# Nanobody design against a DUF861 domain-containing protein

The target is a DUF861 domain-containing protein from Alphaproteobacteria, and the sequence shown may be a single domain of it. The binder is a 125-residue nanobody (VHH).

Target sequence: MTSRTILHQTDITNAPLIPAGQRKGRGAGDPQLRVMPIDTGSSGRIGLWECAPGGWPVIDRIDTEVCYTLSGRATLTDQDSGWAVEVAQGDLVILSVGWTCRWDVISPVTNIYVIF

Starting nanobody: DVQLVESGGGSVQAGGSLRLSCAASGKIFSKYAVGWFRQAPGKEREGVAAGSGNGGWTYYADSVKGRFTVSLDNAENTVYLQMNSLKPEDTALYYCAAARDLFDLVSNPRFIAYWGQGTQVTVSS

The site lies mostly on the target's strands. It includes the stretch from I18 to R23, nonpolar and aromatic residues such as L33, V35, W49, Y113 and I115, and the positively charged R45. Loops add K24, D39, G41 to S43, I62 and D63. At the start, the nanobody's CDR2 runs along target A20 to K24, while CDR3 covers the nonpolar patch and the surroundings of R45. Residues are numbered sequentially along each chain, not by an antibody scheme.

All structures and binding changes here are computed, not measured, and reflect how a structure prediction rates each variant's interface. Each step is compared with the parent sequence, meaning the best design up to that point.

## Step 1: F103Y

F103Y in CDR3 decreases predicted affinity. The parent's F103 rests against target L33, V35, Y113 and I115, a surface well suited to an aromatic ring. Tyrosine keeps the ring and adds a hydroxyl, but the variant cannot be placed on the target with confidence. A buried hydroxyl needs a hydrogen-bond partner, and it may not find one in this background. F103 stays.

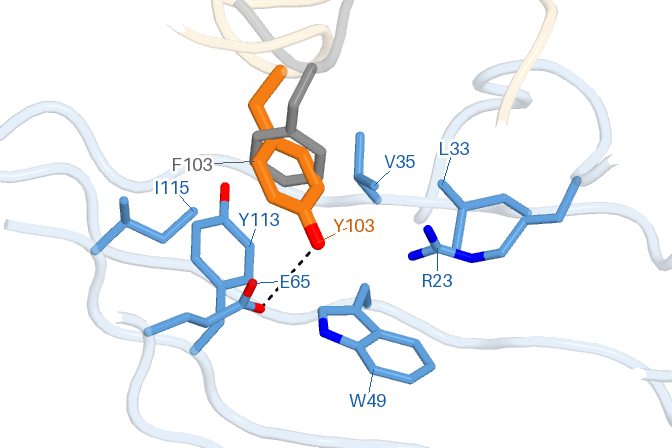
F103Y near target L33, V35, W49, Y113 and I115, with the old side chain in gray, the new one in orange and target residues in blue. Here and below, any dashes link polar atoms that lie close in one sampled model; the discussion ignores those that don't recur across predictions.

## Step 2: G55E

Predicted affinity decreases with G55E in CDR2. Binder G55 only grazes target K24, and the glutamate variant has no reliable binding geometry. An acid might seem a good match for this basic edge of the target, but glycine allows backbone angles that other residues resist, and the loop may depend on them. The change is dropped.

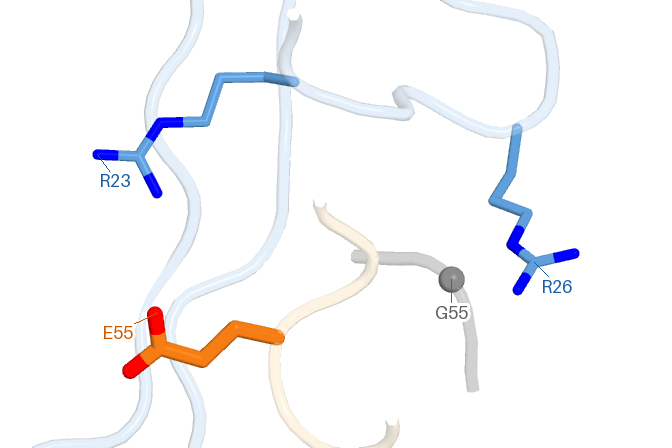
G55E beside target R23 and R26, with the variant laid onto the parent's pose.

## Step 3: Y59A

Y59A in CDR2 brings a large decrease in predicted affinity. Binder Y59 lies over target A20 and G21, whose minimal side chains let a broad ring approach the strand closely. Alanine probably leaves that surface uncovered, and the complex becomes uncertain. Y59 is retained.

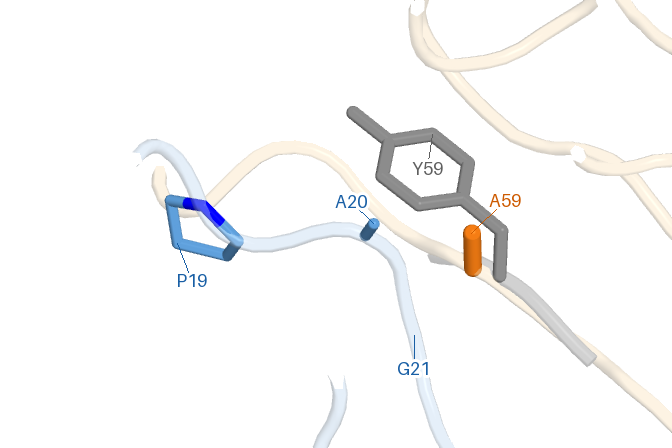
Y59A next to target P19, A20 and G21.

## Step 4: T58I

With T58I in CDR2, predicted affinity increases. Like the threonine, I58 forms a main-chain hydrogen bond with target Q22 and leans against K24. Both residues are beta-branched and suit an extended backbone, but isoleucine may offer a better surface for the hydrocarbon stem of the lysine. The contacts alone do not explain the gain, especially as binder W57 loses touch with target Q22, R23 and L33. T58I enters the parent sequence.

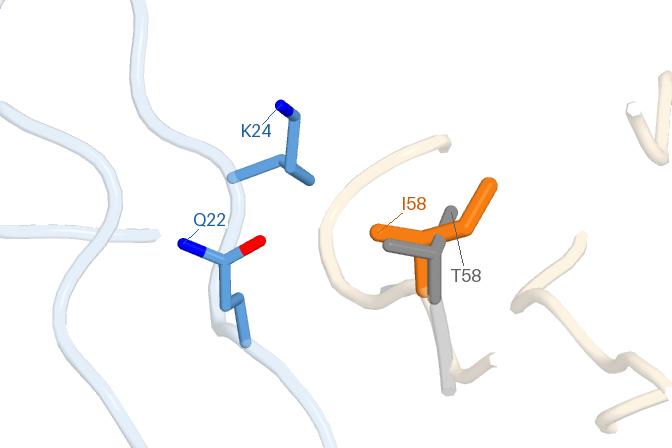
T58I alongside target Q22 and K24.

## Step 5: D101F

D101F in CDR3 increases predicted affinity. Binder D101 touches target R45 without forming a salt bridge, and in the starting model it sits near the like charge of target D63. F101 keeps the R45 contact and also reaches target I115. A flat ring can lie against an arginine while covering nonpolar surface, which plausibly suits this spot better than a carboxylate.

The neighbors adjust as well. Binder F103 gives up target I115 and gains A20, I58 gains side-chain contact with target Q22, and binder K31 and R100 lose contact with target I62. D101F is carried forward.

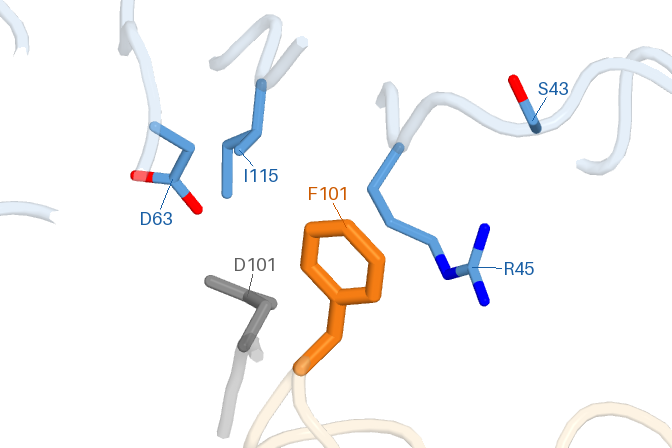
D101F among target S43, R45, D63 and I115.

## Step 6: F111N

Predicted affinity is essentially unchanged by F111N in CDR3. In the current parent, F111 sits against target D39, whereas N111 touches R45, and binder R110 loses its salt bridge to D39. Neither the ring nor that salt bridge appears essential here. With no gain, the parent keeps F111.

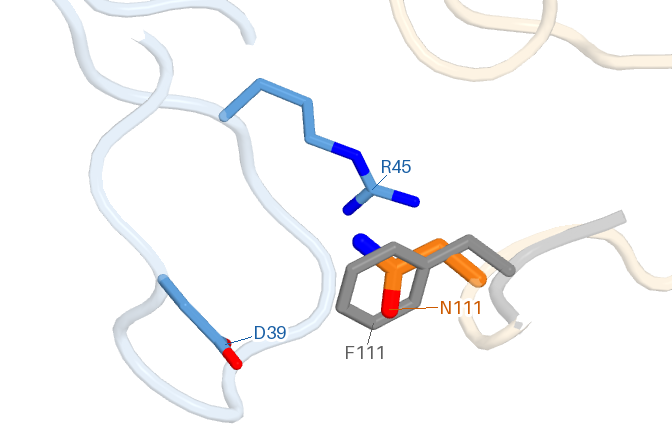
F111N with target D39 and R45.

## Step 7: I58V

I58V leaves predicted affinity about level. Valine preserves the backbone hydrogen bond to target Q22 and the contacts with Q22 and K24. The extra carbon of isoleucine seems to add little, so a nonpolar, beta-branched side chain of either size serves. I58 remains.

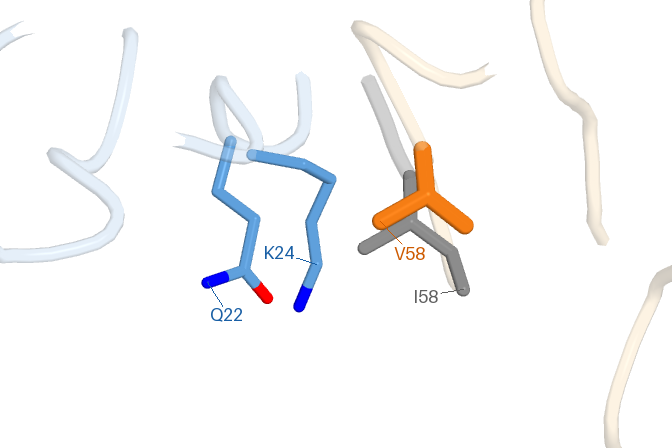
I58V beside target Q22 and K24.

## Step 8: Y59D

Predicted affinity decreases sharply with Y59D. The tyrosine's cover over target A20 and G21 is removed, and no dependable arrangement of the complex emerges. Aspartate is short and charged, and those target residues offer no opposite charge. Since the neutral alanine also does badly, loss of the ring is the likelier common cause. The change is discarded.

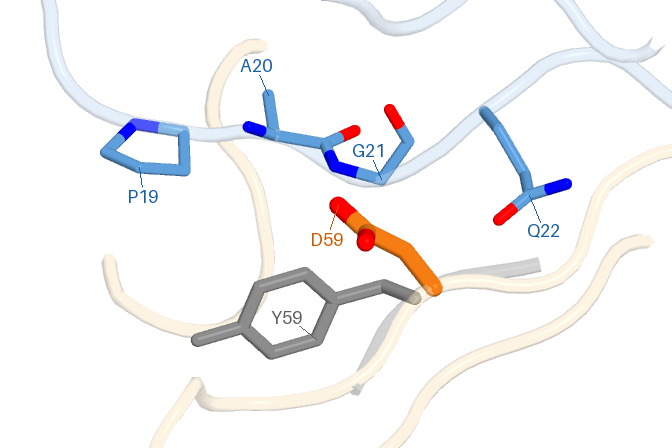
Y59D near target P19, A20, G21 and Q22, superposed on the parent's pose.

## Step 9: R100N and L102W

Together, R100N and L102W in CDR3 decrease predicted affinity. Binder position 100 makes only marginal contact with target I62 as either arginine or asparagine. L102 just brushes target R23, while the larger W102 reaches L33, and binder F103 loses its contacts with target A20 and L33. The tryptophan may be competing with F103 for the same surface, although the effects of the two changes cannot be separated. Neither is kept.

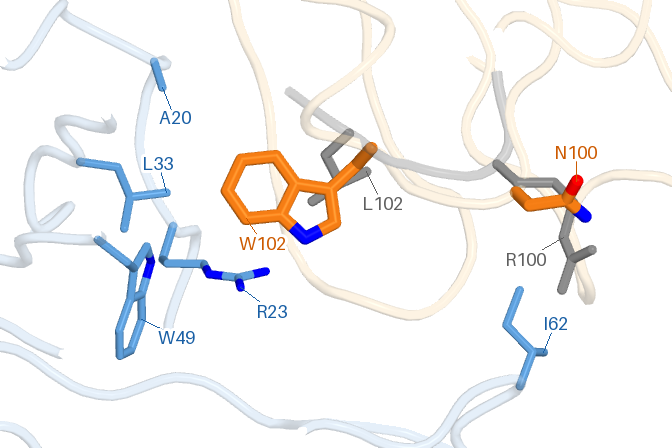
R100N and L102W with target A20, R23, L33, W49 and I62.

## Step 10: F101I

F101I causes a large decrease in predicted affinity. I101 still touches target R45 and I115, but the nanobody shifts on the target. Binder I58 loses its side-chain contact with target Q22, and F103 loses A20, undoing gains that came with D101F. Hydrophobicity alone is apparently insufficient: the flat ring may seat the loop in a way that a branched side chain cannot. F101 stays.

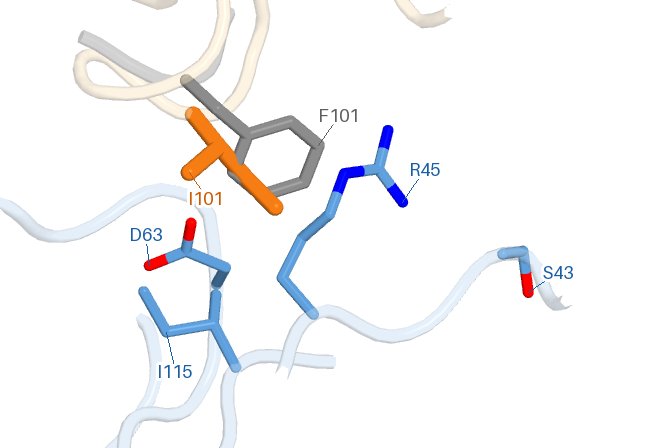
F101I near target S43, R45, D63 and I115.

## Step 11: F103S

F103S decreases predicted affinity by a wide margin. In this parent, F103 nestles among target A20, L33, V35 and W49. Serine is small and polar, so it would be expected to leave this pocket largely empty, and the variant's placement is unresolved. The parent sequence is unchanged.

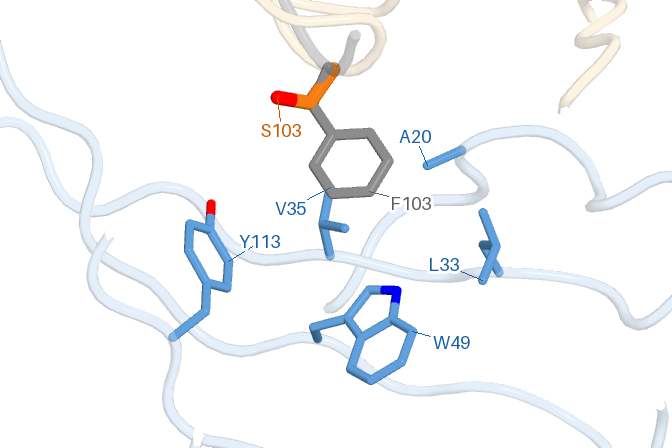
F103S overlaid on the parent's pose, with target A20, L33, V35, W49 and Y113.

## Step 12: D104S

A steep decrease in predicted affinity follows D104S in CDR3. Binder D104 forms a salt bridge with target R45, and the serine variant settles into no trustworthy pose. Serine can hydrogen-bond, but it has neither the charge nor the reach of aspartate. This suggests that the charge pair anchors CDR3, and D104 is retained.

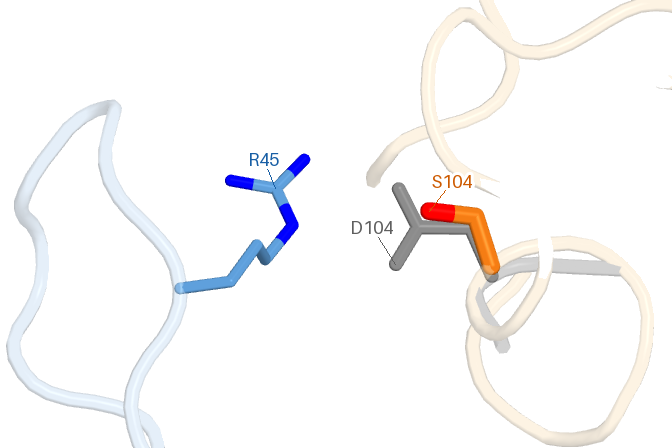
D104S and target R45, with the variant placed on the parent's pose.

## Step 13: Y59K

With Y59K, predicted affinity decreases greatly. Lysine is long and partly nonpolar, but it has no flat face to lay over target A20 and G21, and the model again cannot position the binder reliably. Small, acidic and basic replacements have now all fared badly, which points to the tyrosine's shape more than to any charge preference. Y59 stays.

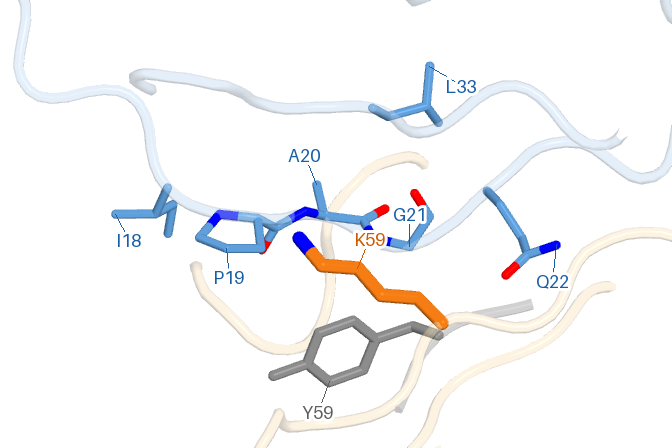
Y59K laid onto the parent's pose, near target I18 to Q22 and L33.

## Step 14: F103L

F103L decreases predicted affinity. Where phenylalanine spans target A20, L33, V35 and W49, leucine holds only V35. The loss is milder than with serine, consistent with a pocket that values nonpolar character but needs an aromatic ring to fill it. The change is not adopted.

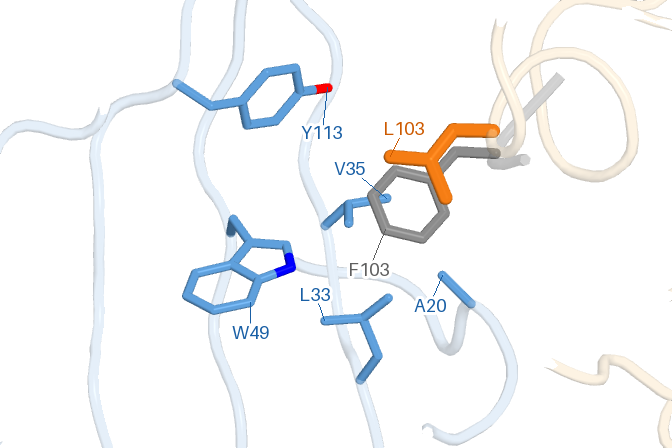
F103L among target A20, L33, V35, W49 and Y113.

## Step 15: G56L and Y59N

The CDR2 pair G56L and Y59N produces a large decrease in predicted affinity. In the parent, binder G56 makes a backbone hydrogen bond with target K24, and Y59 covers target A20 and G21. The variant is too uncertain for new contacts to be read. Given the other replacements of Y59, losing the tyrosine could account for the result, so little can be concluded about leucine at 56. Both changes are dropped.

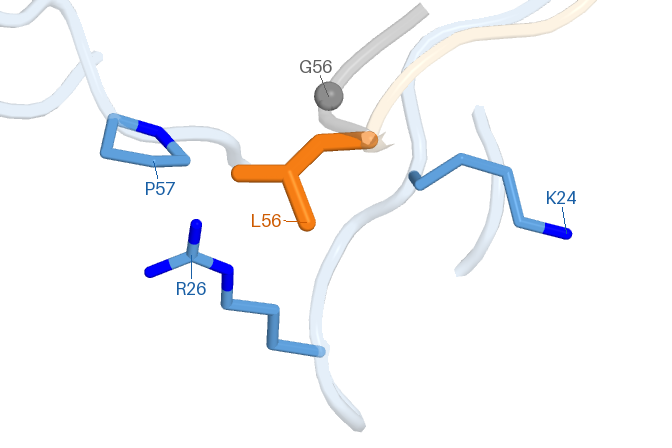
G56L near target K24, R26 and P57, with the variant superposed on the parent's pose.

## Step 16: G56D

Predicted affinity increases with G56D. Binder D56 keeps the glycine's backbone hydrogen bond to target K24, adds a salt bridge with R23 and touches target P57. The likely benefit is a complementary charge gained without disturbing the backbone pairing. The contrast with G55E suggests that exact placement of an acid matters along this basic edge. G56D joins the parent sequence.

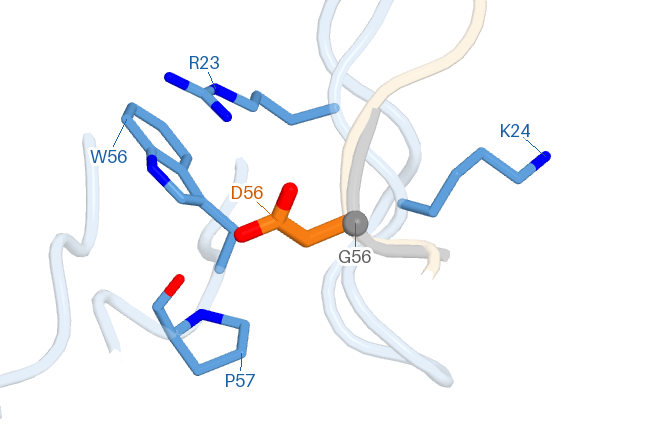
G56D with target R23, K24, W56 and P57.

## Step 17: F103Y and F111K

Combining F103Y and F111K in CDR3 increases predicted affinity. Binder Y103 keeps the phenylalanine's contacts with target A20, L33, V35 and W49, and adds a hydrogen bond to W49. Binder K111 touches target R45, as F111 does in this parent, and adds a salt bridge with D39. Either new interaction could contribute, and neither change is tested alone in this background.

F103Y by itself lowers predicted affinity in step 1, but the ring at 103 has since moved from Y113 and I115 toward A20 and W49, which may give the hydroxyl a partner. Both changes are kept.

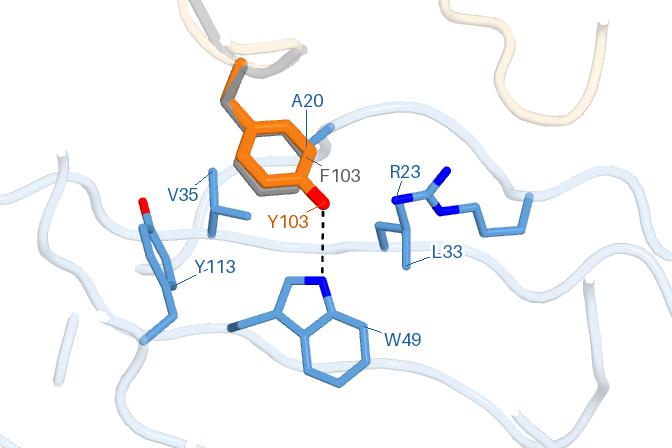
F103Y among target A20, R23, L33, V35, W49 and Y113.

## The resulting design

The best design overall carries G56D, T58I, D101F, F103Y and F111K. Its predicted affinity is far higher than that of the starting nanobody, and its interface is modelled with confidence.

Final sequence: DVQLVESGGGSVQAGGSLRLSCAASGKIFSKYAVGWFRQAPGKEREGVAAGSGNGDWIYYADSVKGRFTVSLDNAENTVYLQMNSLKPEDTALYYCAAARFLYDLVSNPRKIAYWGQGTQVTVSS

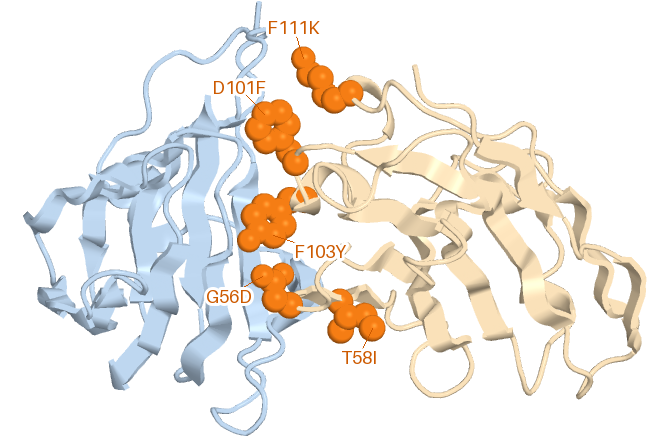
The whole final complex, with the target in pale blue, the binder in pale orange and the side chains that differ from the start as orange spheres.

## What this target wants from a binder

In CDR2, the predictions favor a backbone that pairs with the target's A20 to K24 stretch through binder positions 56, 57 and 58. Aspartate at 56 complements target R23, and isoleucine or valine at 58 suits Q22 and K24. Tyrosine at 59, over target A20 and G21, is preferred to every replacement tried.

In CDR3, they favor phenylalanine at 101 against target R45 and I115, an aromatic ring at 103 in the pocket of A20, L33, V35 and W49, and aspartate at 104 to pair with R45. Position 111 appears more permissive. Lysine there, reaching target D39, is favored together with tyrosine at 103, though support for that pair comes only from the background containing D56, I58 and F101.

The predictions argue against small or charged residues at 59, isoleucine at 101, serine or leucine at 103, and loss of the acid at 104. They also disfavor glutamate at 55 and the combination of N100 with W102. Overall, the modelled interface rewards flat rings on the target's nonpolar surfaces, with well-placed opposite charges around them.